Designing a minibinder against L-dopachrome isomerase

A helical phenylalanine was the only aromatic residue at this site on L-dopachrome isomerase from Ditrysia. Around it lay small nonpolar side chains and long polar or charged ones. Every structure and binding outcome described here came from computation rather than experiment.

Target sequence: MPLLRIFTNVPKNKIPKDFVDKVMPVMVAALGKPVEKMICVISGDTPVSFAGQSQEPAAVADLVSIGSLGPDENQRITRALSQFIQKEIGVPSNRSQEYGF

Starting minibinder, 71 residues: MSVKDKVYDYLREALGDKGLKVVSAGPVSDDGEKIRFGVIAKESEDSEDEFFYMAIYDPKTDEFELESLDN

Co-folded model of the target and the binder:
């Protein structure tokens, strides 16, 4: 079962309540195919040090059990997720990192 | 014409009216009443800024709606 986990130092009250609902269609769009039974979690108010800096907004995303992906799919997912995170919670794309591909 | 072909034709026109091009789209759900697609768009091939939509198809009316997924 695919799992997307996002950890951020952005305060919980600055994270839209519908973030986890909206991120699933974004992931499906990036893949170009359905994703069965994905679980999406976001944890705010979590200390994050990104390249030795912990005071500016940052996020890390871990994608588990999404299956085998090609280079184009990996690039689309990384770009889309970083852009969505930036638009929804204000983390600059150069302080957002995705793993698990 | 398949629903997949129909959604891309619709998206090219609807997003084109917004000055956007389709990057990719994928089927989210089909509940027997509506078919929903996640959509990624951008202004140009070199643009890094992306826009996120849900396209909603009603097979009874052969009509589409477009909703923004971001702010």
């Amino acid at each position: 079962m695919p799992l997307l986990r996002i950890f951020t130092n952005v305060p919980k009250n600055k994270i839209p309540k519908d973030f986890v609902d909206k991120v699933m269609p974004v992931m499906v769009a990036a893949l170009g195919k359905p994703v069965e039974k994905m679980i999406c979690v976001i944890s705010g108010d979590t200390p994050v040090s990104f390249a030795g800096q912990s005071q500016e907004p940052a996020a890390v995303a871990d994608l588990v059990s999404i299956g085998s992906l090609g280079p184009d799919e990996n690039q689309r997912i990384t770009r889309a997720l970083s852009q969505f995170i930036q638009k929804e919670i204000g983390v600059p794309s150069n302080r957002s990192q995705e793993y698990g591909f | 014409m398949s629903v997949k072909d129909k959604v891309y034709d619709y998206l090219r026109e609807a997003l084109g009216d917004k000055g956007l091009k389709v990057v990719s789209a994928g089927p989210v759900s089909d509940d027997g009443e509506k078919i929903r697609f996640g959509v990624i768009a951008k202004e140009s091939e070199d643009s890094e800024d992306e826009f996120f939509y849900m396209a909603i198809y009603d097979p009874k009316t052969d009509e589409f709606e477009l909703e923004s997924l971001d702010n």

The starting design met the target with three strands and nearby loops, and served as the first lead. Each mutant was made from the current lead, and all changes were in the binder.

1. For the Ala25Gln, Pro27Phe, Phe52Asn and Met54Phe mutant, predicted binding was far weaker than the current lead's. On the binder's third strand, Phe52 had rested against target Val26, Ala80, Gln83 and Phe84, and Met54 against target Pro25. The mutant could not be placed reliably. Putting a small amide into that largely nonpolar patch was a plausible cause, though not an isolated one.

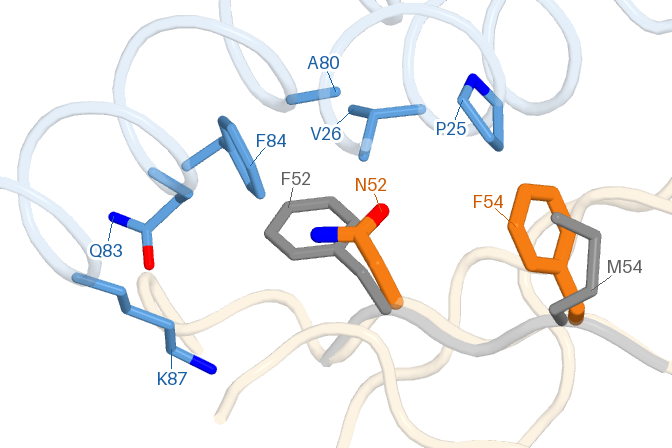
Phe52Asn and Met54Phe overlaid on the earlier pose near target Pro25 and Phe84, with old side chains gray, new ones orange and target residues blue. Throughout, dashed lines are the polar contacts of just the one model drawn; the discussion ignores those that don't recur across predictions.

2. Binding of the Val23Arg, Val39Phe and Asp70Ala mutant was predicted to be severely impaired. Binder Asp70, in the terminal loop, had formed a salt bridge with target Lys87, while the two strand valines had little or no target contact. No dependable pose emerged to distinguish a lost charge pair from a disturbed sheet.

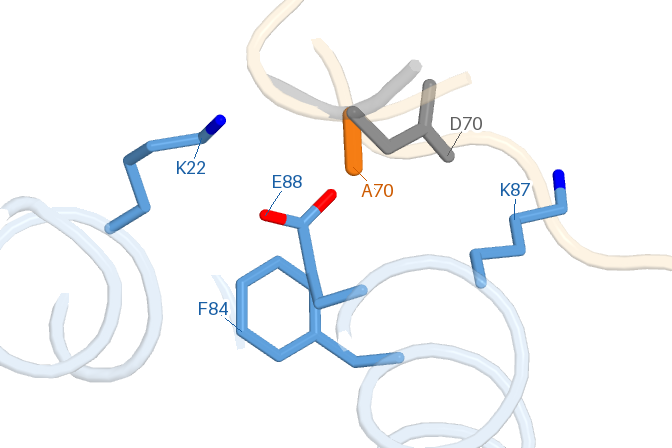
Asp70Ala overlaid on the earlier pose near target Phe84, Lys87 and Glu88.

3. Under Ser24Tyr and Glu50Gln, modelled binding was much worse. Binder Ser24, on the first strand, had hydrogen-bonded to the backbone of target Ala29; tyrosine lay against target Arg76 instead. In the binder's loop, Gln50 kept the backbone hydrogen bonds to target Gln83 and Lys87 but lost contact with Arg79. Either loss could have mattered.

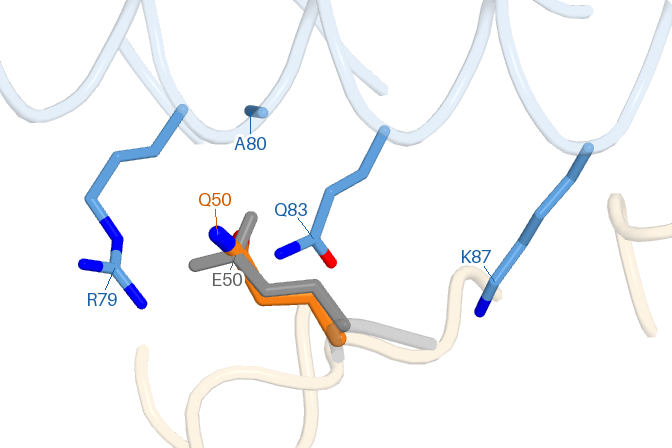
Glu50Gln with target Arg79, Gln83 and Lys87.

4. The thing to know about Val28Leu, Glu48Asp, Phe52Asp and Asn71Phe was that they greatly weakened the predicted interaction. Binder Val28 had fitted against target Met24, Pro25 and Val28, and the mutant had no trustworthy pose. Burying a carboxylate is costly, so aspartate probably suited the site of the binder's Phe52 ring poorly.

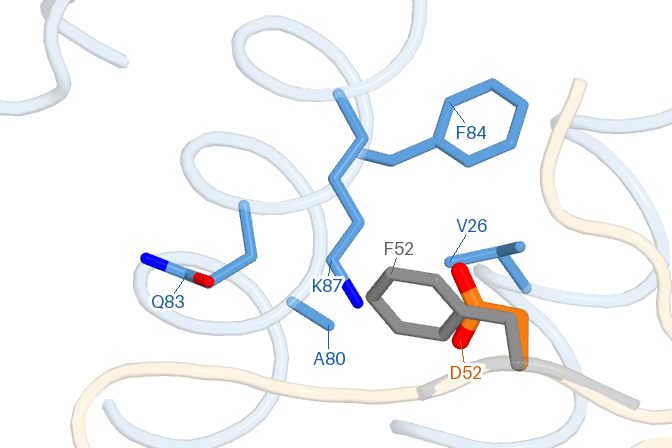
Phe52Asp overlaid on the earlier pose near target Val26, Ala80 and Phe84.

5. For Phe51Leu, Phe52Thr, Leu69Phe and Asp70Glu, binding was expected to be far weaker than the current lead's. Binder Leu69 had touched target Pro25 and made a backbone hydrogen bond to Lys22. The new arrangement was uncertain, but threonine may have been too small to replace the binder's Phe52, or phenylalanine too bulky to replace its Leu69.

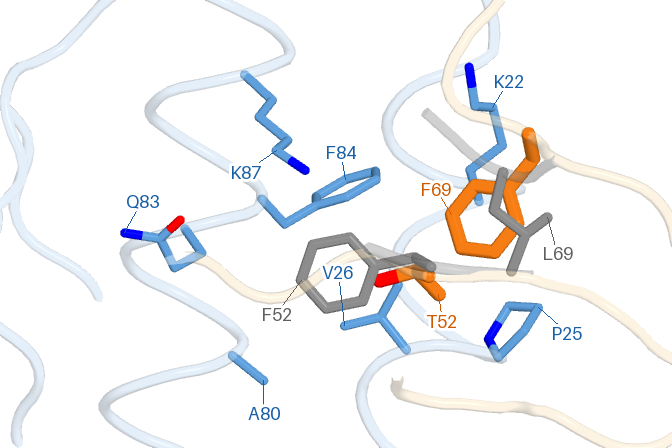
Phe52Thr and Leu69Phe overlaid on the earlier pose near target Pro25, Val26 and Phe84.

6. In computed binding, the Val28Met, Ile40Leu and Asn71Tyr mutant was badly impaired. Binder Ile40 had covered target Ala29 and Ala30, and binder Asn71 had made a backbone hydrogen bond to target Glu88. No reliable complex resulted. Valine and isoleucine are beta-branched and favor strands, so replacing them may have cost shape even though hydrophobicity remained.

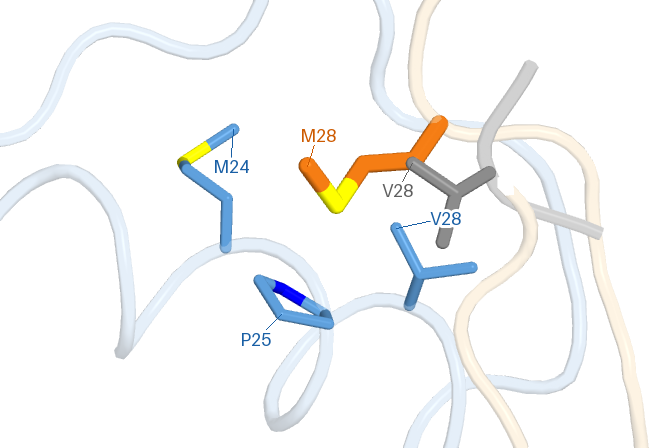
Binder Val28Met with target Met24, Pro25 and Val28.

7. Under Gly26Gln and Asp49Glu, predicted binding was better, and this mutant became the current lead. Where glycine had only grazed the surface, binder Gln26 lay against target Val28, Ala29 and Gly32. Binder Glu49, a methylene longer than aspartate, formed a salt bridge with target Lys87, and binder Glu48 gained a backbone hydrogen bond to target Gln83. Added reach at either position may have helped.

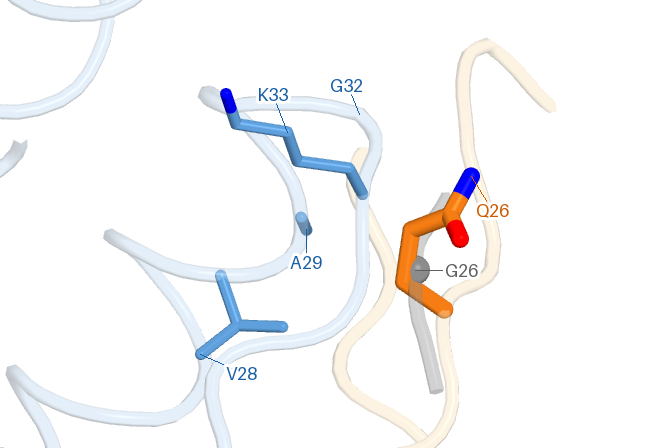
Gly26Gln with target Val28, Ala29, Gly32 and Lys33.

8. Together, Ser24His, Val39Ala and Glu50Gln sharply weakened the modelled interaction. The binder could not be positioned with confidence. As in mutant 3, a ring replaced the small hydroxyl that bonded to target Ala29, and a negative charge beside target Arg79 disappeared, so these effects remained entangled.

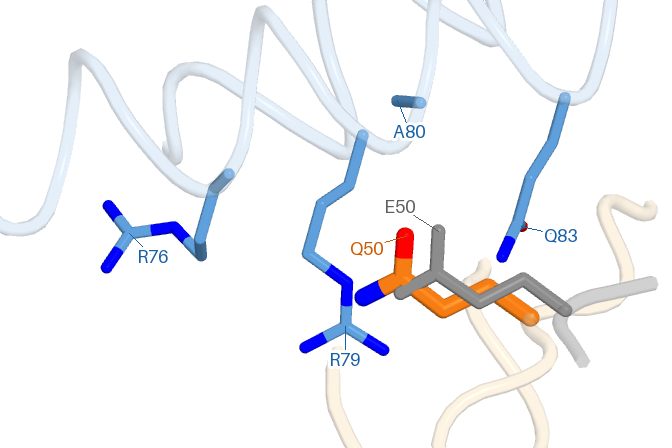
Glu50Gln with target Arg76, Arg79 and Gln83.

9. For Gln26Asn, Glu50Met and Phe52Arg, expected binding fell far below the current lead's. The changes shortened the side chain lying on target Ala29, removed the acid beside Arg79 and substituted a cation for the ring against Phe84. The last seemed especially unsuitable, but there was no credible pose to confirm it.

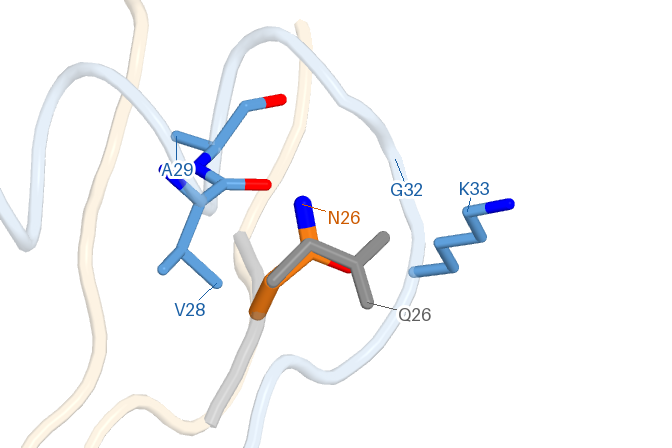
Gln26Asn overlaid on the earlier pose near target Val28, Ala29 and Gly32.

10. The Ser24Asn, Gln26Asn, Glu49Met and Glu50Gly mutant was heavily impaired in predicted binding. Binder Asn24 preserved the hydrogen bond to target Ala29, but binder Asn26 no longer reached that alanine. Binder Met49 traded the salt bridge with target Lys87 for contact with Arg76 and Arg79. Binder Gly50 kept only its backbone bond to target Lys87, and may also have loosened the loop.

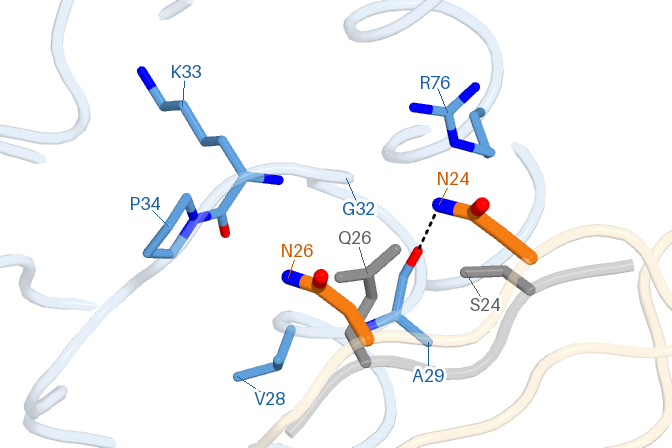
Gln26Asn and Ser24Asn with target Val28, Ala29 and Gly32.

11. Under Glu48Leu and Glu50Arg, computed binding was much worse. Both loop glutamates had made backbone hydrogen bonds to target Gln83, and the mutant found no convincing placement. Removing two acids and adding a cation near target Arg79 and Lys87 may have introduced repulsion.

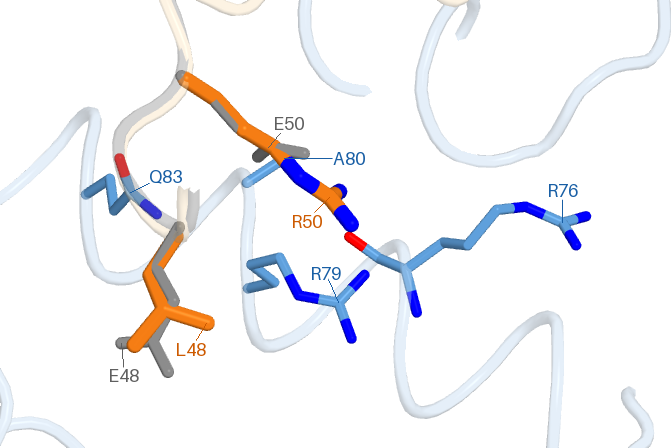
Glu50Arg and Glu48Leu overlaid on the earlier pose near target Arg76, Arg79 and Gln83.

12. The main point about Gln26Phe, Ile40Met, Glu48Val and Met54Leu was that they greatly weakened the predicted interaction. Binder Phe26 reached target Lys33 and Pro34 but left Ala29, while binder Met40 shifted from the target's Ala29 and Ala30 to Arg76. The binder's loop lost its salt bridge to target Lys87 and its hold on Gln83. New nonpolar contacts from binder Phe52 and Leu69 apparently did not compensate.

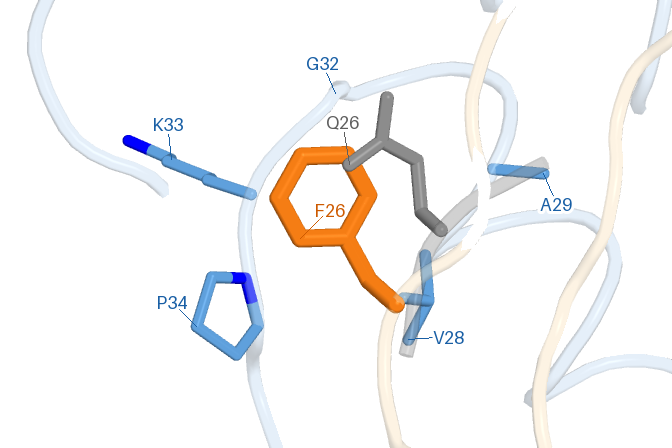
Gln26Phe with target Val28, Gly32, Lys33 and Pro34.

13. For Gln26Ala, Pro27Lys and Glu50Leu, binding was expected to be stronger, making this mutant the current lead. Binder Ala26 sat against target Val28, Gly32 and Lys33, and binder Lys27 against target Pro34, which the proline had only brushed in the previous lead. Binder Leu50 retained the glutamate's contacts, including its backbone hydrogen bonds, and added target Ala80. Leucine's particular shape may have suited that helix face, although the strand changes could also have contributed.

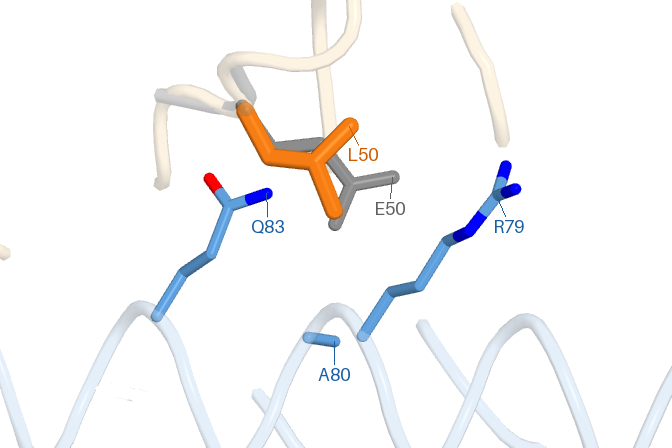
Glu50Leu with target Arg79, Ala80 and Gln83.

14. Binding of the Ile35Val, Pro59Ile and Ser68Asn mutant was predicted to be essentially unchanged, and the current lead stayed. These positions, in the second strand, a loop and the fourth strand respectively, made no persistent target contact before or after.

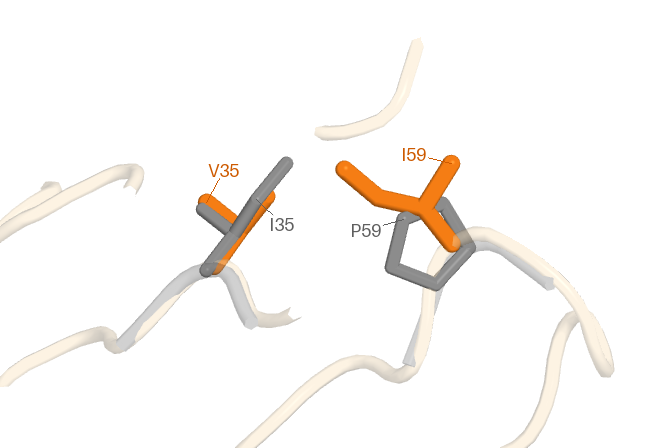
Ile35Val and Pro59Ile, with no target residue close enough to draw.

15. Under Tyr8Leu, Ile35Val, Pro59Ile and Asp70Ala, modelled binding was better, and all four changes entered the current lead. Binder Ala70 gave up aspartate's salt bridge but nestled against target Phe84, Lys87 and Glu88, while binder Phe52 gained contact with target Lys87. Removing an acid near target Glu88 may have helped, especially with binder Glu49 available to pair with the lysine, as it had not been in mutant 2. The other changes made no steady target contact, but an indirect effect, particularly from Tyr8Leu in the helix, remained possible.

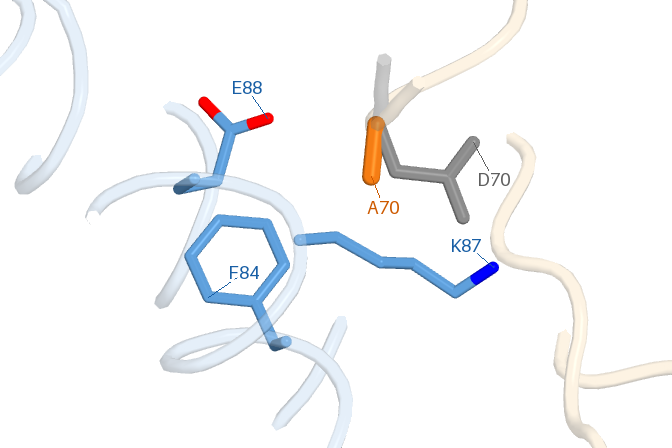
Asp70Ala with target Phe84, Lys87 and Glu88.

16. The Glu49Lys and Phe52Leu pair weakened the computed interaction. Charge reversal removed the salt bridge to target Lys87, and the binder's loop lost backbone hydrogen bonds from Glu48 to target Gln83 and from Leu50 to target Lys87. Binder Leu52 still met target Val26 and Phe84, but no longer Ala80, Gln83 or Lys87. Leucine seemed to supply the ring's hydrophobicity without its breadth.

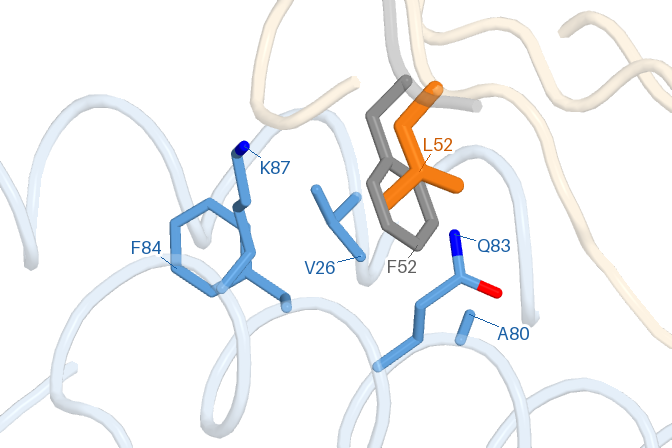
Phe52Leu with target Val26, Ala80, Gln83, Phe84 and Lys87.

17. For Val28Tyr, Leu50Val, Met54Phe and Leu69Lys, predicted binding was far weaker than the current lead's. Binder Val28, Met54 and Leu69 had all gathered around target Pro25. Two rings and a charge may have fitted poorly there, and valine offered less reach toward target Ala80, but the pose was too uncertain to tell.

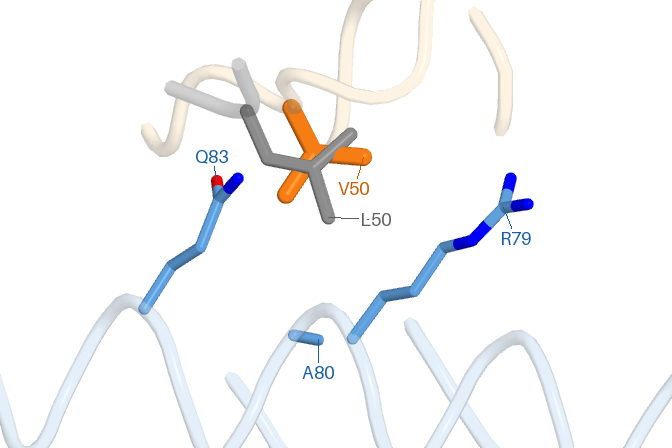
Leu50Val overlaid on the earlier pose near target Arg79, Ala80 and Gln83.

18. In modelled binding, the Ser24Tyr, Ser29Asp, Glu49Asp and Leu69Asp mutant was severely impaired. No reliable pose was found. Possible causes included losing serine's hydrogen bond to target Ala29, shortening the acid that reached target Lys87, and putting a charge where leucine had lain against target Lys22 and Pro25.

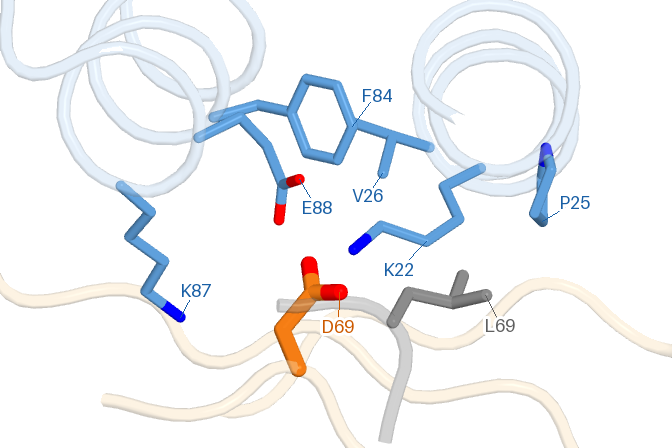
Leu69Asp overlaid on the earlier pose near target Lys22, Pro25 and Val26.

The best design overall was mutant 15, with a confidently modelled interface and far better predicted binding than the start. It carried Tyr8Leu, Gly26Ala, Pro27Lys, Ile35Val, Asp49Glu, Glu50Leu, Pro59Ile and Asp70Ala.

Final sequence: MSVKDKVLDYLREALGDKGLKVVSAAKVSDDGEKVRFGVIAKESEDSEELFFYMAIYDIKTDEFELESLAN

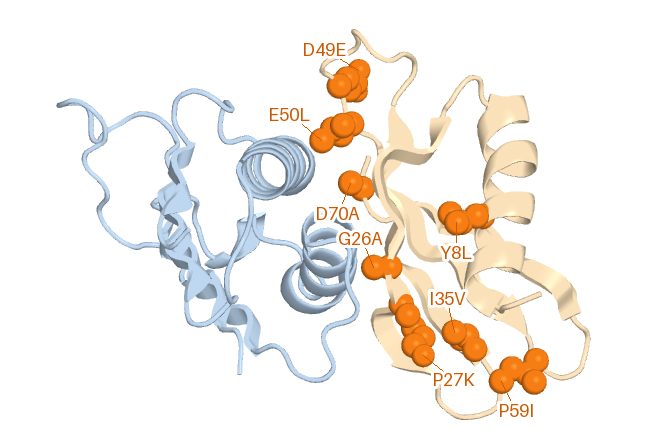
The whole final complex, with the target pale blue, the binder pale orange and side chains that differ from the start as orange spheres.

The predictions favored a nonpolar center: a broad ring at binder position 52 against target Val26 and Phe84, flanked by the binder's Leu50 and small Ala70. They also favored nonaromatic hydrophobic side chains, with binder Val28, Met54 and Leu69 around target Pro25 and binder Ile40 over target Ala29 and Ala30. Binder Ala26 and Lys27 covered the target's adjoining loop. Polar anchors came from binder Ser24 to the backbone of target Ala29, from binder Glu49 to target Lys87, and from the binder's loop backbone to target Gln83 and Lys87.

Because every mutant combined changes, these preferences remained inferences. Within that limit, the predictions argued against smaller or polar residues at binder position 52, rings at 24, extra bulk at 28, charge at 69, and positive charge at 49 or 50.